The target was the transcription regulator PadR N-terminal domain-containing protein from Enterococcus.

Target sequence: MKQSQNSMTETTFLILLSLVKEKHGYGVIKEIEERTQGRVTIAAGTLYTAFDILKKKQWIEETSKSEGRRKNYRLTLAGKNALKEERRRLEENLHLYDQIIGGN

Starting minibinder sequence: SEENLSEEERERIRREVAEGLAKFLERVREDPDGDIQELMVEVLDEIGSPDVRRALAKVFDPIEAVAKRLERLRAAQ

Predicted structure:
Amino acid sequence: MKQSQNSMTETTFLILLSLVKEKHGYGVIKEIEERTQGRVTIAAGTLYTAFDILKKKQWIEETSKSEGRRKNYRLTLAGKNALKEERRRLEENLHLYDQIIGGN
Amino acid sequence: SEENLSEEERERIRREVAEGLAKFLERVREDPDGDIQELMVEVLDEIGSPDVRRALAKVFDPIEAVAKRLERLRAAQ
């Protein structure tokens, strides 16, 4: 089996999208819930497990604390590039769907 | 990172998880109308060790599930 590429999970994709603007982790959870109209909800523990993974990949970084006990997060350049690659992959798959099935 | 932990390191993680849980409970007491999920995120932000965060998240998960169920029950009134 070739370990070539890991597709991004929907949750990871949405977390990265929410961090296009710097924000605290609670802001990420609320924005994803609001923008998906409740289709996607993220538990606090799930979010922080993802943050640890994304920090290790250097796709996100902590910024200076701005308000008391909170840490803000933002995308790195590598994180922005990962988003662009996932967007391309999703668009390619939508085109394939349209070629095979259309709007059924 | 957790796979080769000594017994002493496992004890430190347990102690730090207990401390994080105690901190969370203190904050709930201080702000009883506060959002449980927001308070959990604040505590998780303050922990420097991914191993401790992961372990504390396992403690938080059932608490968060119960809180969400109660929130839905109140909203249905």

Every structure and binding outcome described here was predicted by computation, and none was measured.

## Design 1: D61N

Carrying D61N, the binder was predicted to attach to the target more firmly. In the starting design, D61 on the binder's third helix only grazed target G45. Asparagine formed hydrogen bonds to the backbone of G45 and to target T46. The two side chains are almost the same size, but the neutral amide can donate hydrogen bonds as well as accept them, which probably suited this site better than a carboxylate. Binder M40 also came to rest against target A44. This design became the parent sequence.

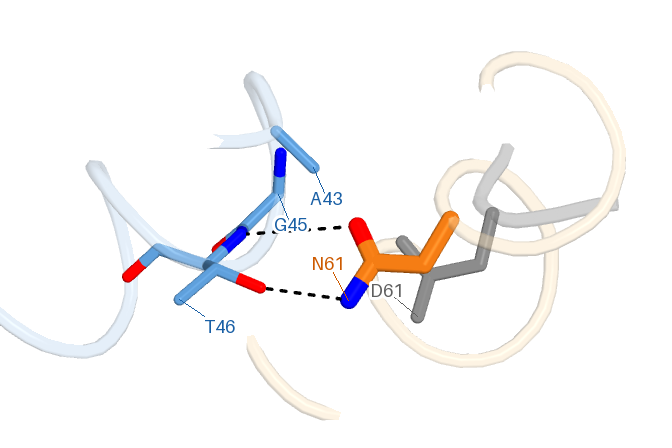
D61N beside target A43, G45 and T46, with the old side chain in gray, the new one in orange and target residues in blue. These views use one predicted model apiece and draw its polar contacts as dashes; the text goes by what most predictions agree on, which may be fewer bonds.

## Design 2: D45M

When D45M was assessed, the binder fell far below the parent sequence in the predictions. D45, on the binder's second helix, had hydrogen-bonded to target H24, Y48 and Y73, lain against Y48 and K71, and made backbone hydrogen bonds with K71. The methionine variant could not be placed reliably on the target, so its contacts were unknown. A plausible reading was that a long, nonpolar side chain could not sustain this polar network. The substitution was discarded.

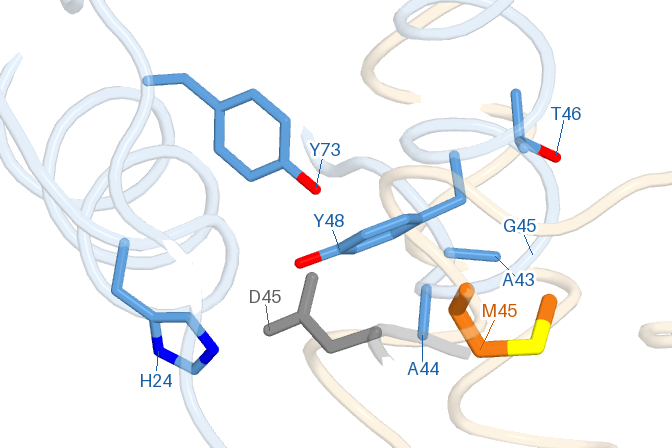
D45M, with the variant overlaid on the parent's pose, near target H24, Y48, Y73 and the stretch from A43 to T46.

## Design 3: Q37D

Q37D was likely a large setback. On the binder's second helix, Q37 had rested against target Y26 and I29 and hydrogen-bonded to the backbone of target I42. Aspartate kept only the Y26 contact. Binder V41 also parted from Y26, and binder P50 from target D52. Shortening the side chain may have mattered, but so may the cost of holding a negative charge beside a largely nonpolar surface. The parent sequence was retained.

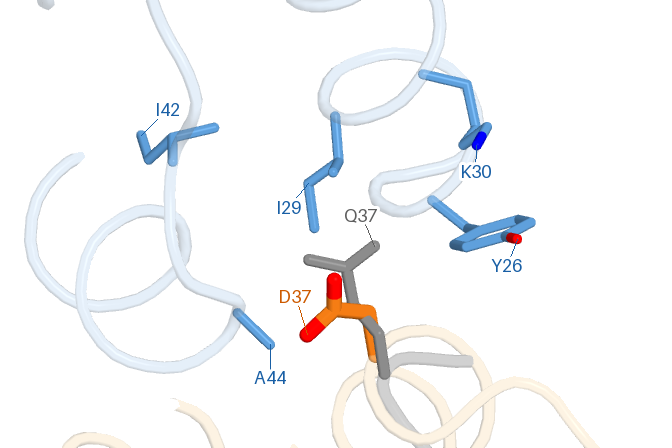
Q37D among target Y26, I29, K30, I42 and A44.

## Design 4: E46V+P50R

With E46V+P50R, the binder was expected to hold the target less firmly. Position 46, on the second helix, only brushed target R69 as either glutamate or valine. Position 50, on the third, lay against target D52 as either proline or arginine. Elsewhere, binder R27 lost its packing against target R69. Removing an acid near that arginine, or a rigid proline from the third helix, could have been unfavorable, but the contacts gave no clear cause. Neither substitution was kept.

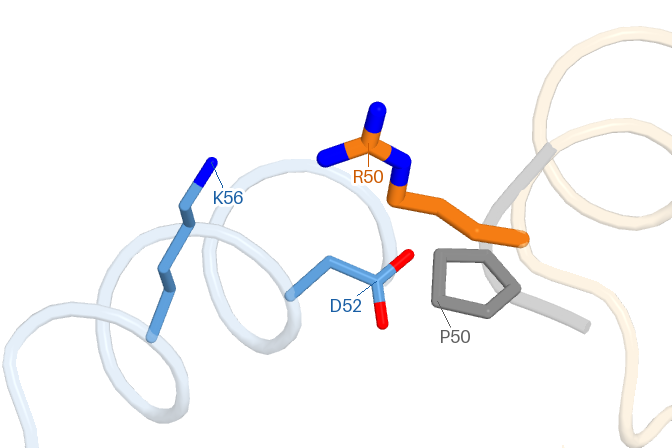
P50R with target D52 and K56.

## Design 5: V41T+R54L

The binder bearing V41T+R54L was predicted to perform like the parent sequence. V41, on the second helix, had nestled against target H24, G25, Y26 and Y48. Threonine touched target Y26, A44 and Y48, and binder D45 lost its hydrogen bond to H24. Threonine shares valine's branched shape, which may have preserved the fit against the tyrosines. Position 54, on the third helix, stayed in marginal contact with target T49. The pair was not adopted.

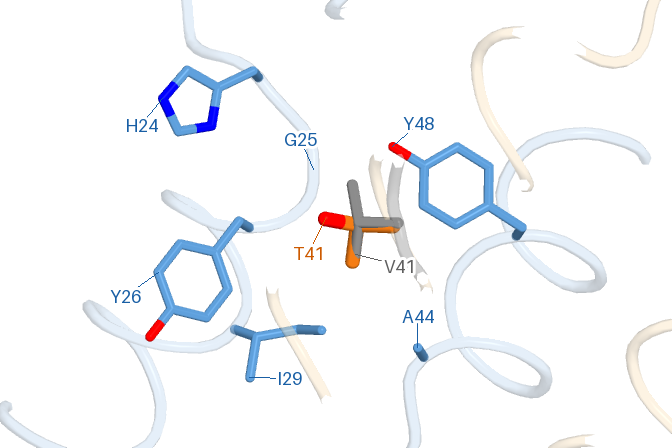
V41T amid target H24, G25, Y26, I29, A44 and Y48.

## Design 6: D45G+P50R

D45G+P50R was predicted to be a severe setback. With no side chain at binder position 45, only a backbone hydrogen bond to target K71 survived from the aspartate's network. Binder R27 also lost contact with target R69, and binder M40 with target A44. On the third helix, R50 added a salt bridge to target D52, but this did not rescue the design. Although the substitutions were not separated, the result with D45M pointed to the missing aspartate as the likelier cause. Both were dropped.

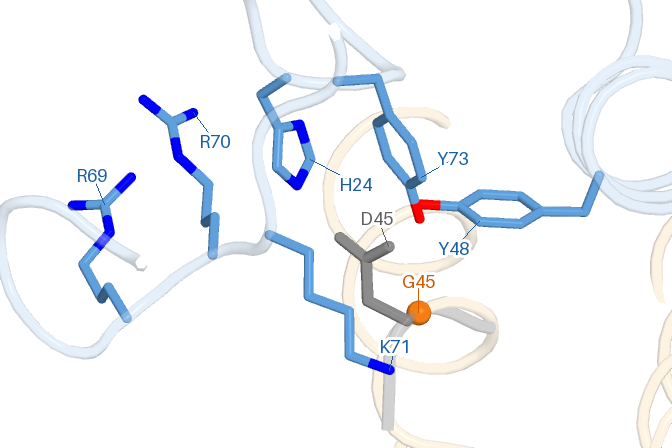
D45G with target H24, Y48, R69, R70, K71 and Y73.

## Design 7: P50A

Carrying P50A, the binder was modelled as attaching with about equal firmness. Alanine met target D52 as proline had, although binder M40 drew away from target A44. The proline ring therefore seemed dispensable at this point on the third helix. With nothing gained, the parent sequence kept P50.

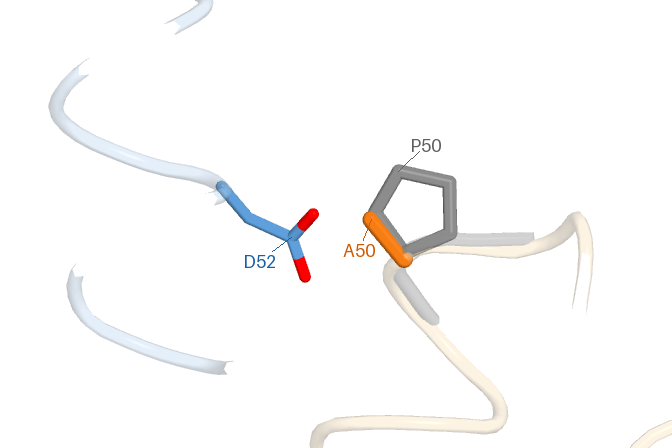
P50A next to target D52.

## Design 8: N61F

On assessment of N61F, the computed binder greatly underperformed the parent sequence. Phenylalanine leaned against target A43 but gave up the hydrogen bonds to target G45 and T46, and binder P50 lost contact with target D52. Together with D61N, this suggested that the site rewarded a compact, neutral hydrogen-bonding group, for which aromatic bulk was a poor exchange. N61 stayed.

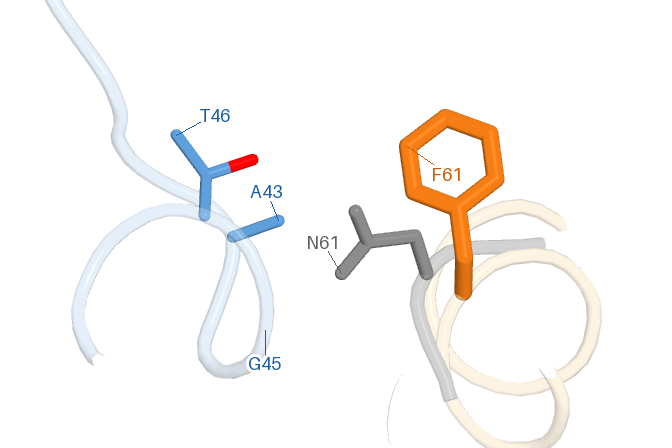
N61F beside target A43, G45 and T46.

## Design 9: E42R

E42R was likely a setback. Glutamate at this position on the second helix had made only glancing contact with target R69, whereas arginine brought a positive charge close to target R70. Binder R27 lost its contact with target R69, and binder V41 its contact with target H24. Repulsion from the target's basic loop was a reasonable explanation, and the substitution was rejected.

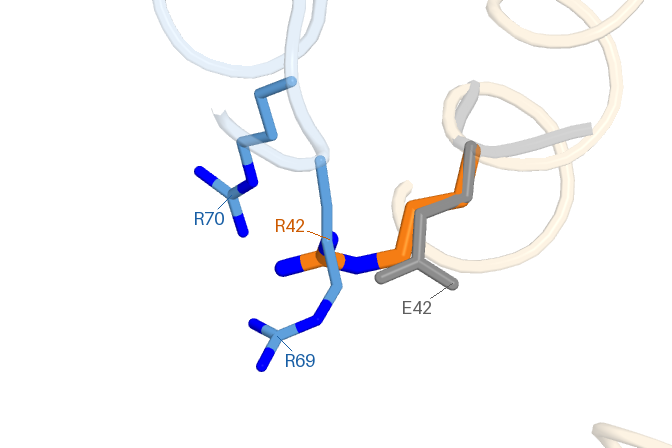
E42R near target R69 and R70.

## Design 10: Q37A+V41T

With Q37A+V41T, the binder was predicted to grip the target more firmly. Both positions lay on the second helix. A37 still touched target Y26 but lacked glutamine's contact with I29 and its hydrogen bond to the I42 backbone. T41 kept target Y26 and Y48 while giving up H24 and G25. These losses did not explain the improvement.

V41T had made little difference alongside R54L, but Q37A was never tested alone, so the gain had to be assigned to the pair. The result did shed light on Q37D: alanine gave up the same contacts at position 37, so aspartate's charge was a likelier problem than its short reach. This design, which also carried D61N, became the parent sequence.

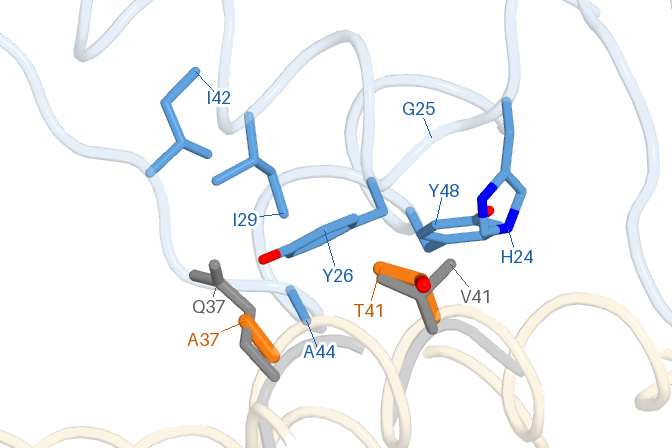
Q37A+V41T among target H24, G25, Y26, I29, I42, A44 and Y48.

## Design 11: L44M

L44M was likely a wash. Leucine on the binder's second helix had spanned target A44 and Y48, while methionine touched only Y48. Binder D45 gained contact with target R70 and lost its hydrogen bond to target H24. A nonpolar side chain of similar size apparently served as well against the tyrosine. The parent sequence kept L44.

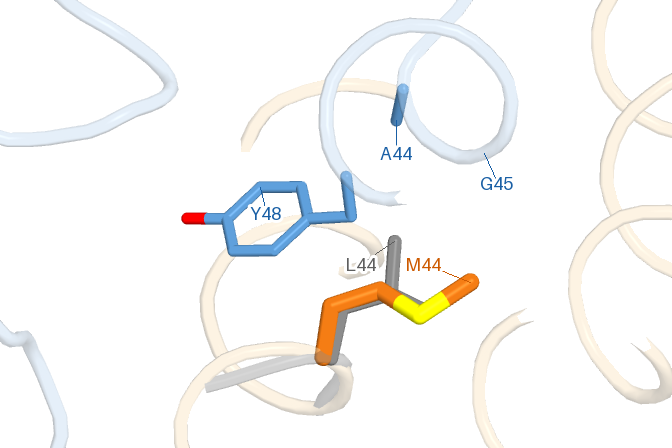
L44M with target A44, G45 and Y48.

## Design 12: D45N+E46M

When D45N+E46M was assessed, the binder was predicted to underperform the parent sequence. N45 preserved the hydrogen bonds to target Y48 and Y73 and the packing against Y48 and K71. It lost the hydrogen bonds to target H24 and K71, instead touching target R69 and bonding to its backbone. M46 had no lasting contact, whereas E46 had lain against that arginine. Binder E42 exchanged a salt bridge to target R70 for packing against target R69.

Removing two acids beside a basic loop probably weakened the electrostatic match, although the share of each substitution was unknown. Neither was carried forward.

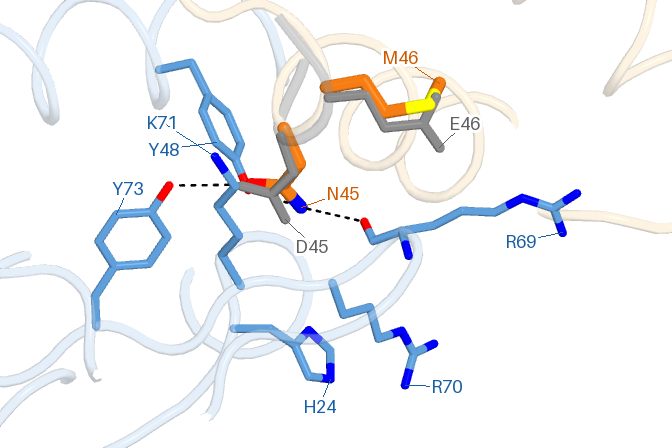
D45N+E46M with target H24, Y48, R69, R70, K71 and Y73.

## Design 13: R54L

Carrying R54L alone, the binder was expected to attach about as firmly as before. Arginine and leucine each just skimmed target T49 from the third helix. Such slight contact probably explained why exchanging a charged side chain for a nonpolar one mattered so little. R54 was retained.

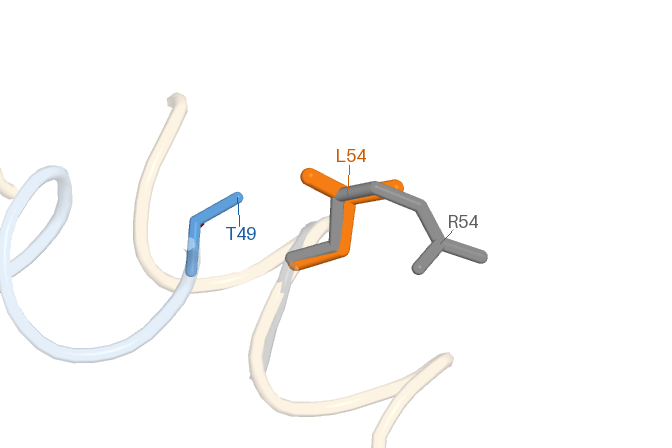
R54L near target T49.

## Design 14: E2L

With E2L, the modelled binder performed like the parent sequence. Position 2 lay in a loop at the binder's N terminus, where neither residue engaged the target consistently. Binder D45 picked up a contact with target R70 without evident benefit, and the substitution was not kept.

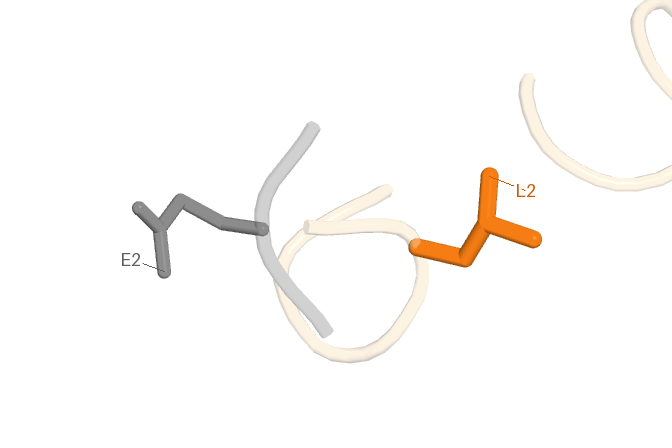
E2L, with the parent binder overlaid on the new pose and no target residue near enough to be drawn.

## Design 15: M40I+L44M

M40I+L44M was likely neither a gain nor a loss. On the second helix, isoleucine maintained the contact of position 40 with target A44, while M44 kept target Y48 and let go of A44. As with L44M alone, binder D45 touched target R70 and lost its hydrogen bond to target H24. This patch seemed to tolerate modest changes in nonpolar shape. The parent sequence was unchanged.

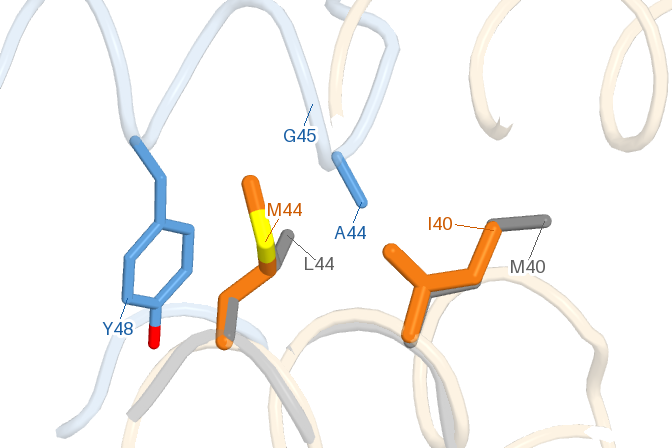
M40I+L44M beside target A44, G45 and Y48.

## Design 16: E30R

Bearing E30R, the binder was predicted to hold the target with much the same firmness. Neither residue at this position on the first helix made a persistent contact with the target. The same charge reversal had been unfavorable at binder position 42, which suggested that the penalty there was local and owed little to the binder's net charge. E30 was retained.

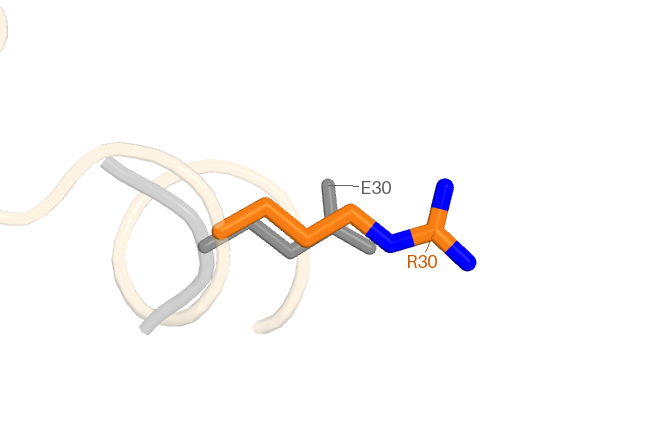
E30R, with no target residue close enough to appear.

## Design 17: R69A

When R69A was assessed, the binder matched the parent sequence in the predictions. This was the binder's own R69, on its third helix, and neither it nor alanine had a stable partner on the target. Binder D45 again gained contact with target R70 and lost its bond to target H24, further evidence that this particular hydrogen bond was expendable. The substitution was not adopted.

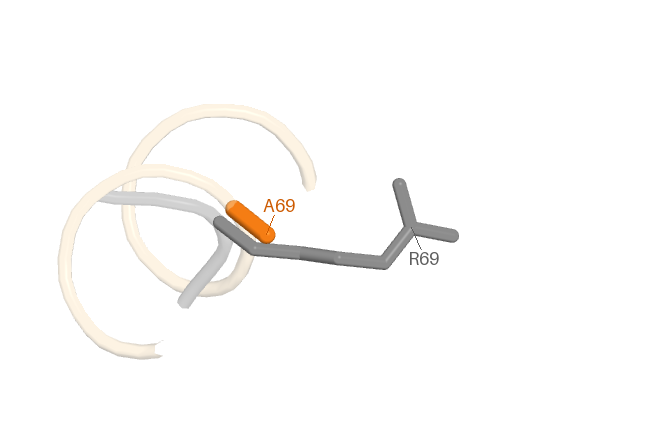
Binder substitution R69A, with no target residue within drawing range.

## Design 18: A67V

A67V was likely a wash. Neither alanine nor the larger valine made sustained contact with the target from this part of the third helix. The only new contact, between binder D45 and target R70, had accompanied other neutral substitutions too. The parent sequence kept A67.

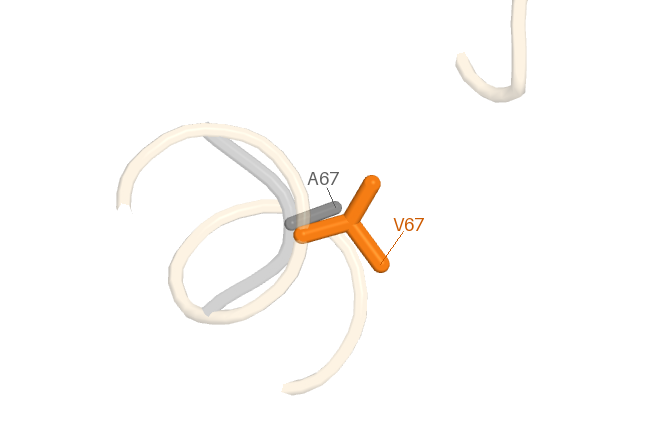
A67V, with no target residue near enough to be shown.

## The final design and the target's preferences

The best sequence was design 10, carrying Q37A+V41T+D61N. It was predicted to be far better than the starting design, and its interface was modelled with confidence.

Final sequence: SEENLSEEERERIRREVAEGLAKFLERVREDPDGDIAELMTEVLDEIGSPDVRRALAKVFNPIEAVAKRLERLRAAQ

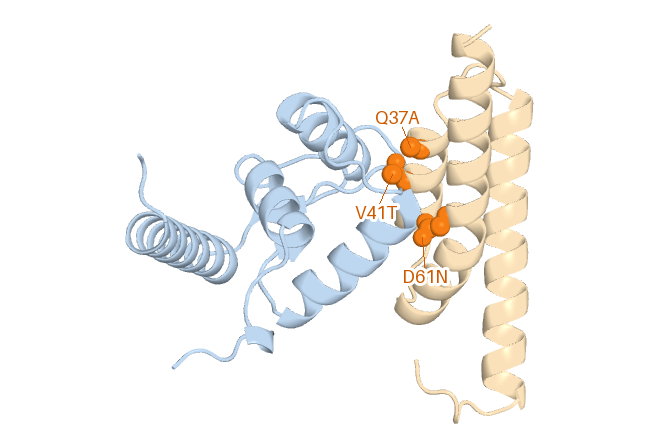
The whole final complex, with the target in pale blue, the binder in pale orange and the side chains changed by Q37A+V41T+D61N as orange spheres.

The predictions favored an interface built on the binder's second and third helices, with polar anchors at positions 45 and 61. Aspartate was preferred at 45, facing target H24, Y48, K71 and Y73, and every design that replaced it fared worse. At 61, asparagine hydrogen-bonded to target G45 and T46, and was favored over aspartate and strongly over phenylalanine.

Against target Y26 and Y48, the predictions favored the small, uncharged pair A37 and T41. Binder positions 40 and 44 accepted each of the nonpolar side chains tried against target A44 and Y48. The acidic binder residues E38, E42 and E46 faced the target's basic loop, with E38 and E42 forming salt bridges to R70. Binder D35, R53 and E64 added polar contacts to target Y26, D52 and the A44 backbone, respectively, although these positions, like 38, were never varied. Substitutions at binder positions 2, 30, 54, 67 and 69 made little difference, as did alanine at 50.

The predictions argued against replacing binder D45, or placing an acid at 37, a positive charge at 42 or a bulky aromatic ring at 61. Arginine at 50 and nonpolar residues at 46 also warranted caution, though they were tested only in double substitutions.